User: The target is a cyclic nucleotide-binding domain-containing protein from Actinomycetota: MRGRDNYLDHLARVPMFSACSKKELEKIGRASDEIHVDTGHVLVEEGKPGHEFFLILDGTANVLRNGRKIATLGRGQYFGELSLLDRGPRSATVKAATDLDVLVLGQREFGGVLDSVPALSRKLLAAMASRLRAADTKALAH
The starting nanobody is: QVQLQESGGGLVQPGGSLRLSCAASGTISRARFWGWYRQAPGKERELVASILGIGSINYAESVEGRFTISRDNVKNTLYLQMNSLKPEDTAMYYCRDMRSRSWGQGTQVTVSS

Predicted complex (target, then binder):
């Protein structure tokens, strides 16, 4: 990606950022990095410490647990947030299934963006609530 | 603009060791998302090892346990310590900065008796 205007234009097209103002997109842009990784690149490894949040800008990635693929993530989806929220080890391996462009936020920057960009925080909370509902339905029924 | 310069390649016998270095310079001097790739004659360029973010490290299966990636953020230098080298490790080794997508010019590693 060349130039800051291209990066901000790319961010504006991401569905998670659809409610963000131009000023909020600029905050995210200043706090984050866009990186490109090739097919097969491991971004997050199960059981290891993690300090980054990732959001897929283009491409797909596979989620693996105990060596088995359990999900595919695409454009607008994210990973790595649990380690930053609970400070636990990575819960799964995430490996590029295609070439990927990803937004990366370090732990400090992720916290700062959550505090200062309410539109993003609301979307992240909604996504986490959906995950929790699916996982905890059995536990709560007891 | 990021410029990457690899060094440390050479000819070595099987079982030997080499240490590669990649110095980064230019307008983007902080290379926090970078790694080593290699390309053998007639083959596709492949990832060898990477460091992402604060220290998330990944190795290709073929080199895990034998190669160690590391960095010096003060010198903006990436290293690859290569031990127990095999003829299959013969390739041109490249450094890549994943933010700028820049490549170095490469350094040749040749493992033969």
């Amino acid at each position: 990606m060349r130039g800051r205007d291209n990066y901000l234009d790319h961010l504006a097209r991401v569905p998670m950022f659809s409610a963000c103002s131009k000023k909020e997109l600029e905050k995210i842009g200043r706090a984050s990095d866009e990186i490109h990784v090739d097919t097969g690149h491991v971004l997050v490894e199960e059981g290891k410490p993690g300090h980054e949040f990732f959001l897929i800008l283009d491409g797909t990635a596979n989620v693996l647990r105990n060596g088995r693929k359990i999900a595919t993530l695409g454009r607008g989806q994210y990973f790595g947030e649990l380690s930053l929220l609970d400070r636990g080890p990575r819960s799964a391996t995430v490996k590029a299934a295609t070439d990927l462009d990803v937004l990366v936020l370090g732990q400090r920057e992720f916290g700062g963006v959550l505090d200062s960009v309410p539109a993003l925080s609301r979307k992240l909370l909604a996504a986490m609530a959906s995950r929790l509902r699916a996982a905890d339905t059995k536990a709560l029924a007891h | 603009q990021v410029q990457l310069q690899e060094s440390g390649g050479g000819l070595v016998q099987p079982g030997g060791s080499l240490r590669l270095s990649c110095a980064a310079s230019g307008t983007i001097s902080r290379a926090r998302f970078w790694g080593w790739y290699r390309q053998a004659p007639g083959k596709e360029r492949e990832l060898v090892a990477s460091i992402l973010g604060i220290g998330s490290i990944n190795y290709a299966e073929s080199v895990e346990g034998r190669f160690t990636i590391s960095r010096d953020n003060v010198k903006n230098t990436l290293y690859l310590q290569m031990n127990s080298l095999k003829p299959e490790d013969t390739a041109m080794y490249y450094c890549r900065d994943m933010r700028s997508r820049s490549w170095g010019q490469g350094t040749q590693v040749t493992v033969s008796s």
How does it sit?

Reply: It lies against the target's strands and an adjoining loop. With each chain numbered sequentially, binder F33 in CDR1 rests on target D33, I35 and V104, while CDR2 meets target H41, V42, L43 and E52. In CDR3, M98 pairs backbones with target H36, and arginines form salt bridges with target D33, E34, D38 and D101. All structures and outcomes here are predicted rather than measured.

User: With that as the reference, what do binder substitutions G53->H, N58->W and R101->H do?

Reply: The candidate ranks worse. Binder H101 still touches target H36 but loses arginine's salt bridges to E34 and D101, a plausible cost of a shorter, mostly neutral side chain. Binder W58 lies against target V42 as asparagine does, and H53 only grazes the surface.

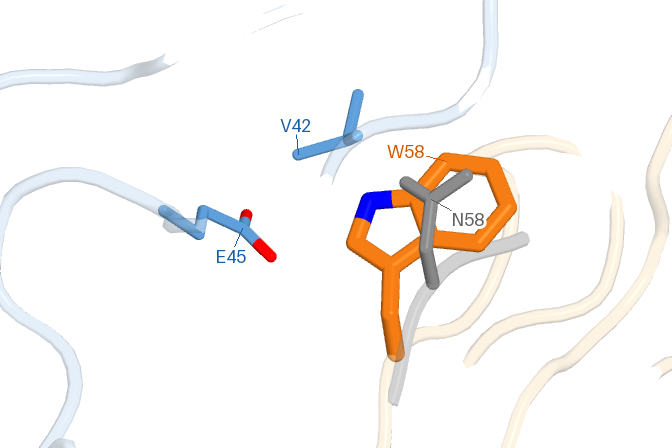
N58->W is shown near target V42 and E45, with the old side chain gray, the new orange and the target blue. Each close-up shows one of several predicted models, with close polar atoms joined by dashes; the text counts only contacts that most of the models share.

User: What about S56->Q and M98->Y?

Reply: Predicted binding is stronger, making this the reference. Binder Q56 trades serine's hydrogen bond to target E52 for bonds to E45 and packing along V42 and L43. Binder Y98 loses methionine's backbone pairing but meets target I35 and hydrogen-bonds to H41. Both combine packing with polar bonding, so either could be responsible.

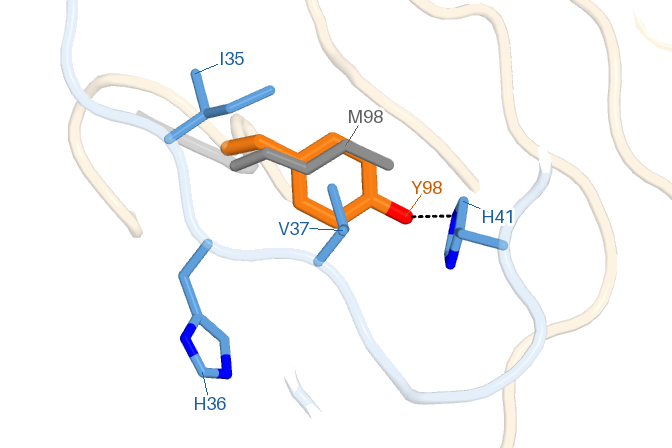
M98->Y appears beside target I35, H36, V37 and H41.

User: And F33->V, N58->L and R101->I?

Reply: This ranks far worse, and the nanobody cannot be placed reliably. Judging from the reference, valine may underfill the patch at target I35 and V104, leucine cannot make asparagine's bond to target V42, and isoleucine has no charge for target E34 and D101.

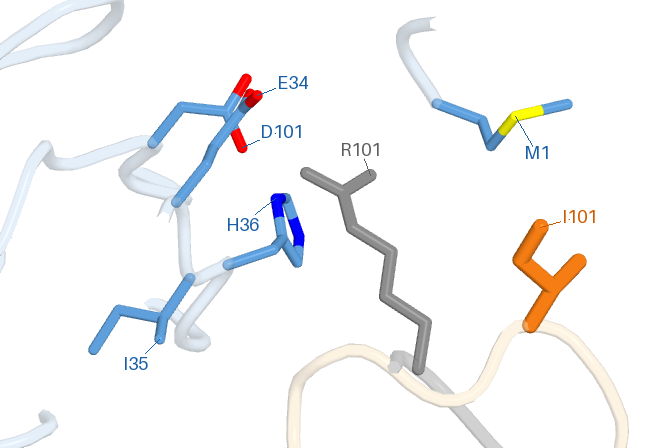
R101->I is overlaid on the earlier pose near target E34, H36 and D101.

User: How do S29->R, G55->S and S100->T fare?

Reply: They are expected to help, and all carry forward. Where serine has no lasting contact, binder R29 reaches target D33 with a salt bridge and bonds to the backbone of target R30. That may explain the gain, although binder R99 loses its own bridge to D33. Binder S55 only brushes the target, and T100 stays clear.

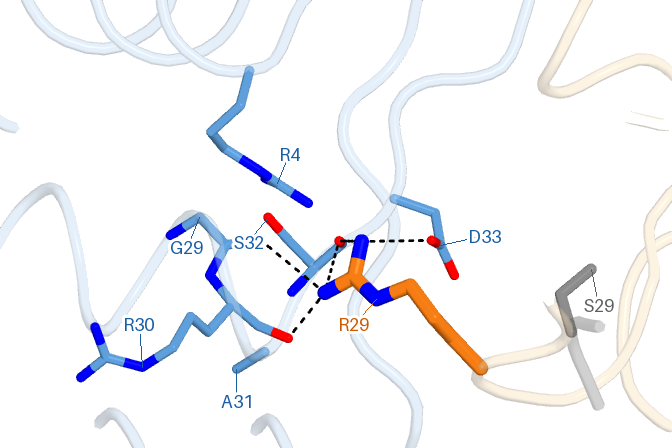
S29->R appears near target R30 and D33, with the old binder overlaid on the new pose.

User: What happens with I54->Y and Y98->W?

Reply: The predicted effect is negative. Binder Y54 keeps its backbone bond to target E52 but loses packing against H51. Binder W98 covers target V37 and H41 yet drops the hydrogen bond to H41, as does binder S50. Extra ring surface may be a poor exchange for those bonds.

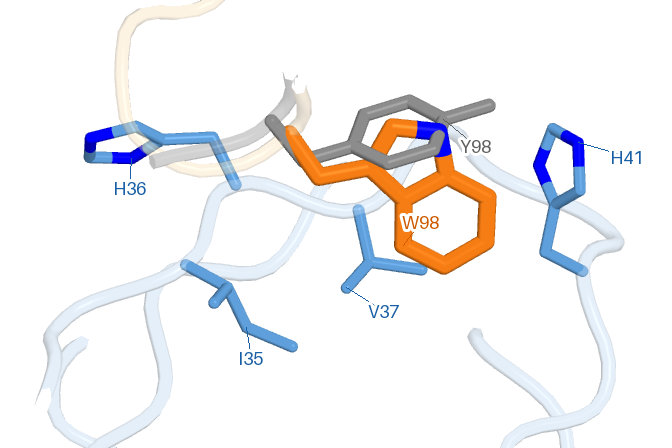
Y98->W is shown with target I35, H36, V37 and H41.

User: And R30->H, Y98->S and R101->Q?

Reply: Predicted binding is much weaker, and the nanobody shifts. Removing the arginines costs salt bridges to target D33 and D101. Little S98 on the binder touches target D33 instead of spanning I35, H36 and H41. With several anchors gone together, none takes the blame alone.

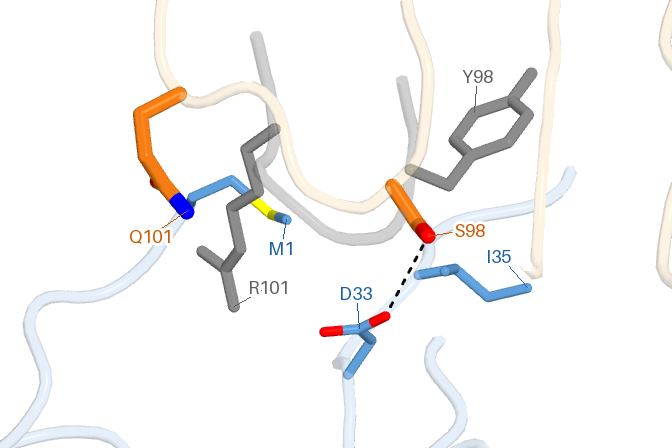
Y98->S and R101->Q appear near target M1, D33 and I35, with the old binder overlaid on the new pose.

User: What of R29->Q, L52->K and R99->N?

Reply: The candidate ranks far worse, with no dependable placement. In the reference, binder L52 nestles against target V37, H41 and L43, where burying lysine's charge would probably be costly. The other substitutions remove positive charge beside target D33.

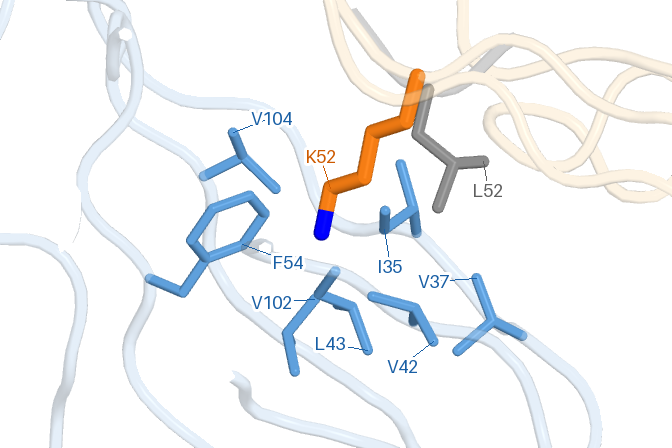
L52->K is overlaid on the earlier pose among target I35, V37, L43 and V104.

User: How about S55->R and T100->I?

Reply: These are expected to hurt. Binder R55 skims target P49 much as serine does, and position 100 remains out of contact, so local contacts explain little. Elsewhere, binder R30 loses its bridge to target D33 while binder R96 gains one to D38.

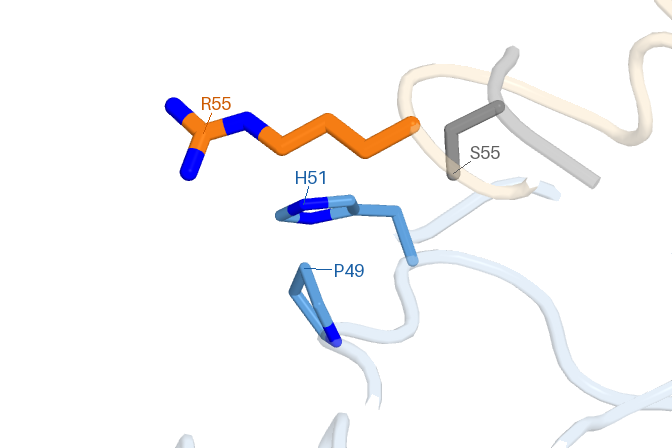
S55->R is drawn beside target P49 and H51.

User: What do R29->Y, R30->Q and Q56->N do?

Reply: The ranking is essentially unchanged, and the reference stays. Both CDR1 positions let go of target D33, but the nanobody repositions. The shorter binder N56 bonds to the backbone of target L43 instead of E45, and binder S55 bonds to target H51 and E52, perhaps compensating.

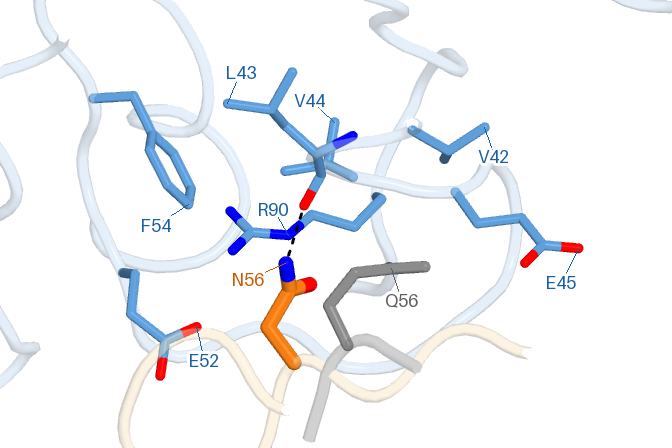
Q56->N appears with target V42, L43, E45 and E52.

User: And F33->W, Q56->L and T100->P?

Reply: They are predicted to destabilize the complex greatly. Binder W33 extends its packing to target E52 and F54, but binder L56 cannot make glutamine's hydrogen bond to target E45, and binder R30 loses its bridge to D33. Proline makes no lasting contact, though it might distort CDR3.

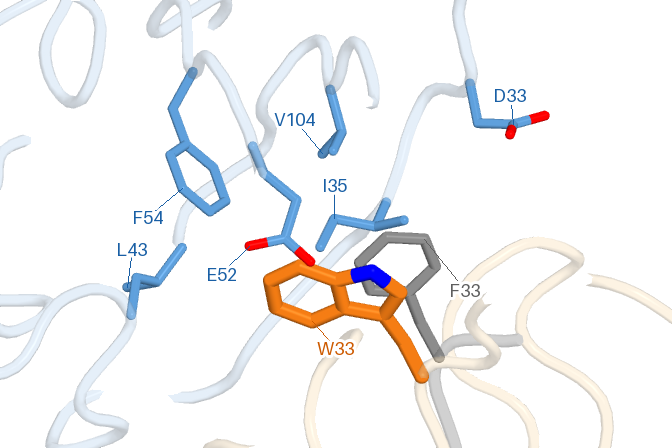
F33->W is shown among target I35, E52, F54 and V104.

User: What about Q56->Y, N58->L and Y98->Q?

Reply: The predicted effect is strongly negative, and no trustworthy pose emerges. The binder gives up the amides that bond to target E45 and V42, along with the ring resting on target I35. That could loosen CDR2 and CDR3 together.

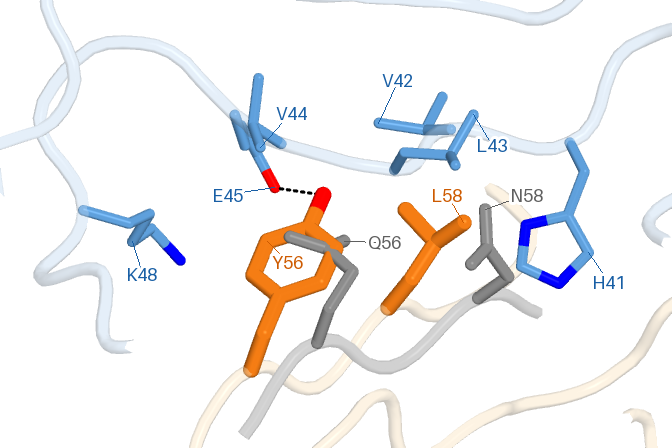
Q56->Y and N58->L appear along target H41 through E45.

User: How do R30->S, Y98->M and R101->G compare?

Reply: They rank worse. Binder S30 and G101 lack the reach and charge that the arginines offer target D33 and D101. Binder M98 preserves backbone pairing with target H36, but tyrosine's packing against I35 and bond to H41 disappear.

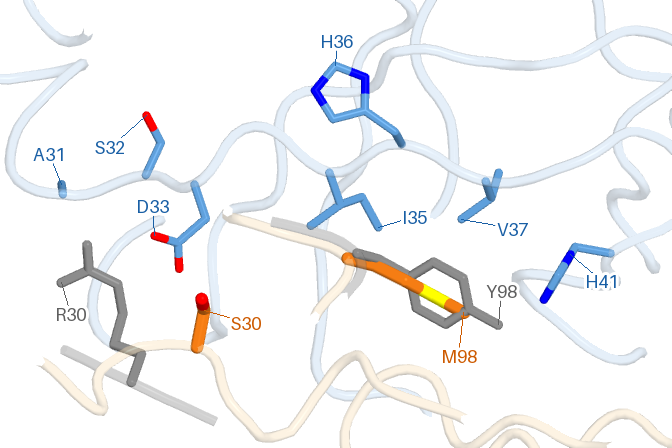
Y98->M and R30->S are drawn with target D33, I35, H36 and H41.

User: And R29->K, S50->N and S55->T?

Reply: Predicted binding is weaker. Despite its charge, binder K29 does not hold target D33 or R30 as arginine does. Binder N50 retains the bond to target H41, and T55 adds one to target P49. The cause is uncertain, since the Y29 candidate loses those arginine contacts without falling behind.

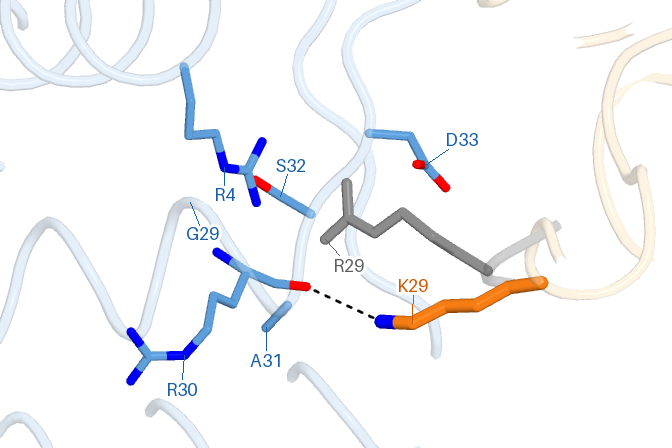
R29->K is shown near target R30, S32 and D33.

User: What happens with S50->T, Y98->R and R99->E?

Reply: These are expected to hurt considerably. Binder R98 finds target D38 but abandons the H36 backbone pairing, and binder T50 loses target H41. Binder E99 moves from target D33 to I35 and H36, possibly through charge repulsion. In this altered pose, binder F33 leaves target I35 and V104.

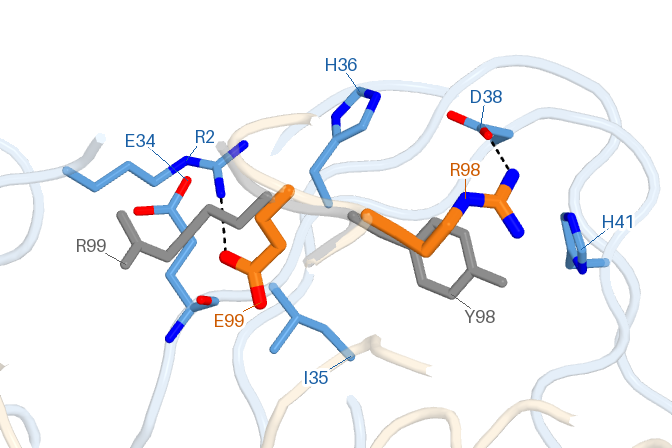
Y98->R and R99->E appear near target H36, D38 and H41, with the old binder overlaid on the new pose.

User: What about A31->L, L52->I and I57->L?

Reply: They are predicted to stabilize the complex, and this becomes the reference. Binder L31 now grazes target E52 and G106, binder I52 keeps target H41 and L43 but loses V37, and binder L57 stays clear. These contacts hardly explain the gain, which may be indirect: binder R99 regains its bridge to target D33, while binder R30 switches its bridge to target E109, near the like-charged R108.

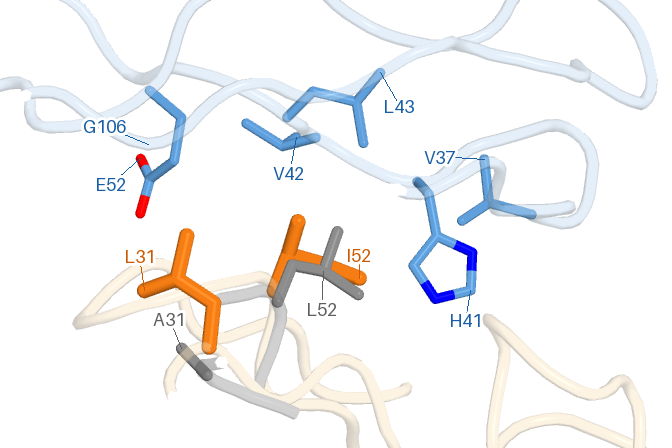
L52->I and A31->L are shown with target H41, L43, E52 and G106.

User: And Q56->Y, N58->Y and R101->T?

Reply: This candidate ranks worse. Binder Y56 still packs along the target loop and bonds to E45, though no longer to its backbone. Binder Y58 loses asparagine's bond to target V42, and T101 forfeits the bridges to target E34 and D101. Packing alone apparently cannot replace these polar links.

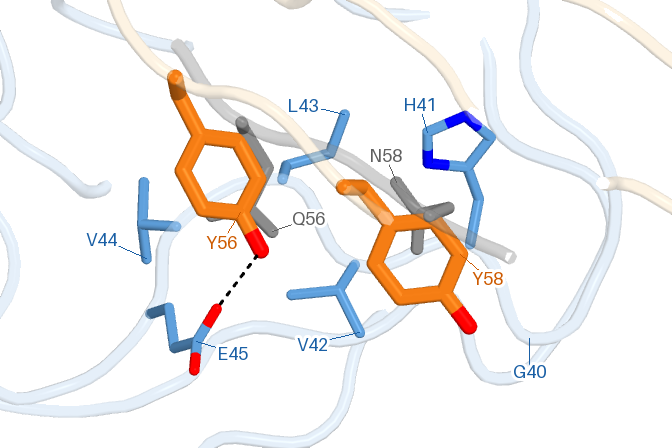
Q56->Y and N58->Y appear along target G40 through E45.

User: How do Q56->L and Y98->M fare?

Reply: Predicted binding is far weaker. Binder L56 lies along target V42 through E45, and binder M98 keeps the backbone pairing with target H36. However, the side-chain hydrogen bonds to target E45 and H41 vanish, suggesting that this loop needs polar partners. Binder R29 also loses its bridge to target D33.

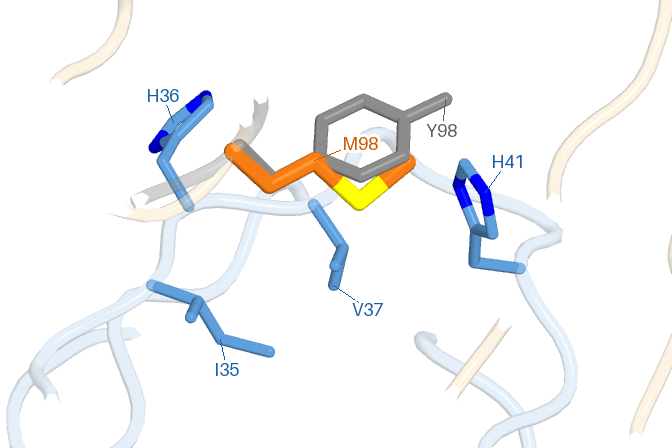
Y98->M is drawn beside target I35, H36, V37 and H41.

User: What of L31->T, F33->I and R101->K?

Reply: They rank far worse. Binder I33 retains target I35 and V104 but loses D33, while binder T31 remains marginal. Binder K101 merely brushes target E34, perhaps because lysine lacks arginine's broad charged group for bridging E34 and D101. Binder Y98 also loses its backbone pairing with target H36.

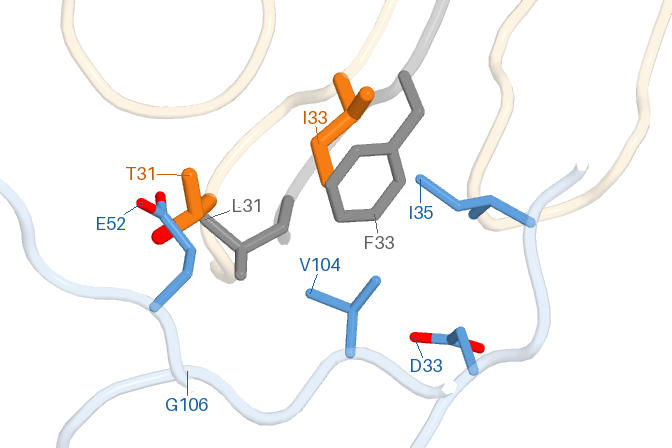
F33->I and L31->T appear with target D33, I35, E52 and V104.

User: Which design ranks best overall?

Reply: The one carrying S29->R, A31->L, L52->I, G55->S, S56->Q, I57->L, M98->Y and S100->T, which ranks far better than the start and has a confidently predicted interface: QVQLQESGGGLVQPGGSLRLSCAASGTIRRLRFWGWYRQAPGKERELVASIIGISQLNYAESVEGRFTISRDNVKNTLYLQMNSLKPEDTAMYYCRDYRTRSWGQGTQVTVSS

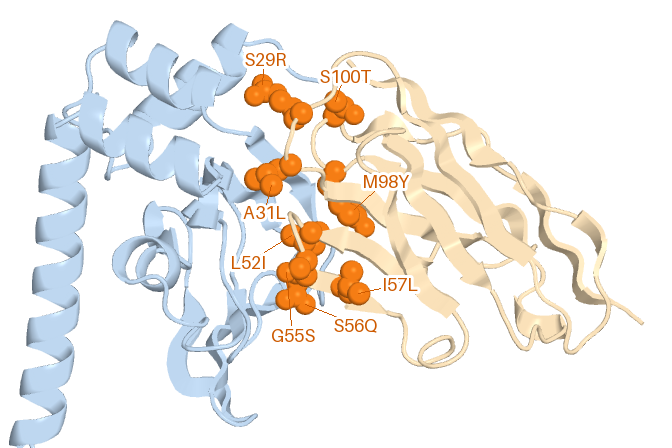
The final complex shows the target pale blue, the binder pale orange and side chains differing from the start as orange spheres.

User: What does this target want from a binder?

Reply: The predictions favor side chains that both pack and hydrogen-bond along target I35 through E45. On the binder, that means tyrosine at 98 for target I35, H36 and H41, glutamine at 56 for E45, and asparagine at 58 for the V42 backbone. They also favor phenylalanine at 33 over target I35 and V104, and an aliphatic residue at 52 against target L43.

Around this core, arginines suit the target's acidic residues, especially binder R101 beside target E34 and D101, and binder R99 beside D33. Binder R29 and R30 add salt bridges but appear dispensable in a shifted pose.

The predictions disfavor leucine at 56, charge at 52, smaller residues at 33, and replacing Y98 or R101, even with similar side chains. Because the substitutions come in groups, each preference remains an inference.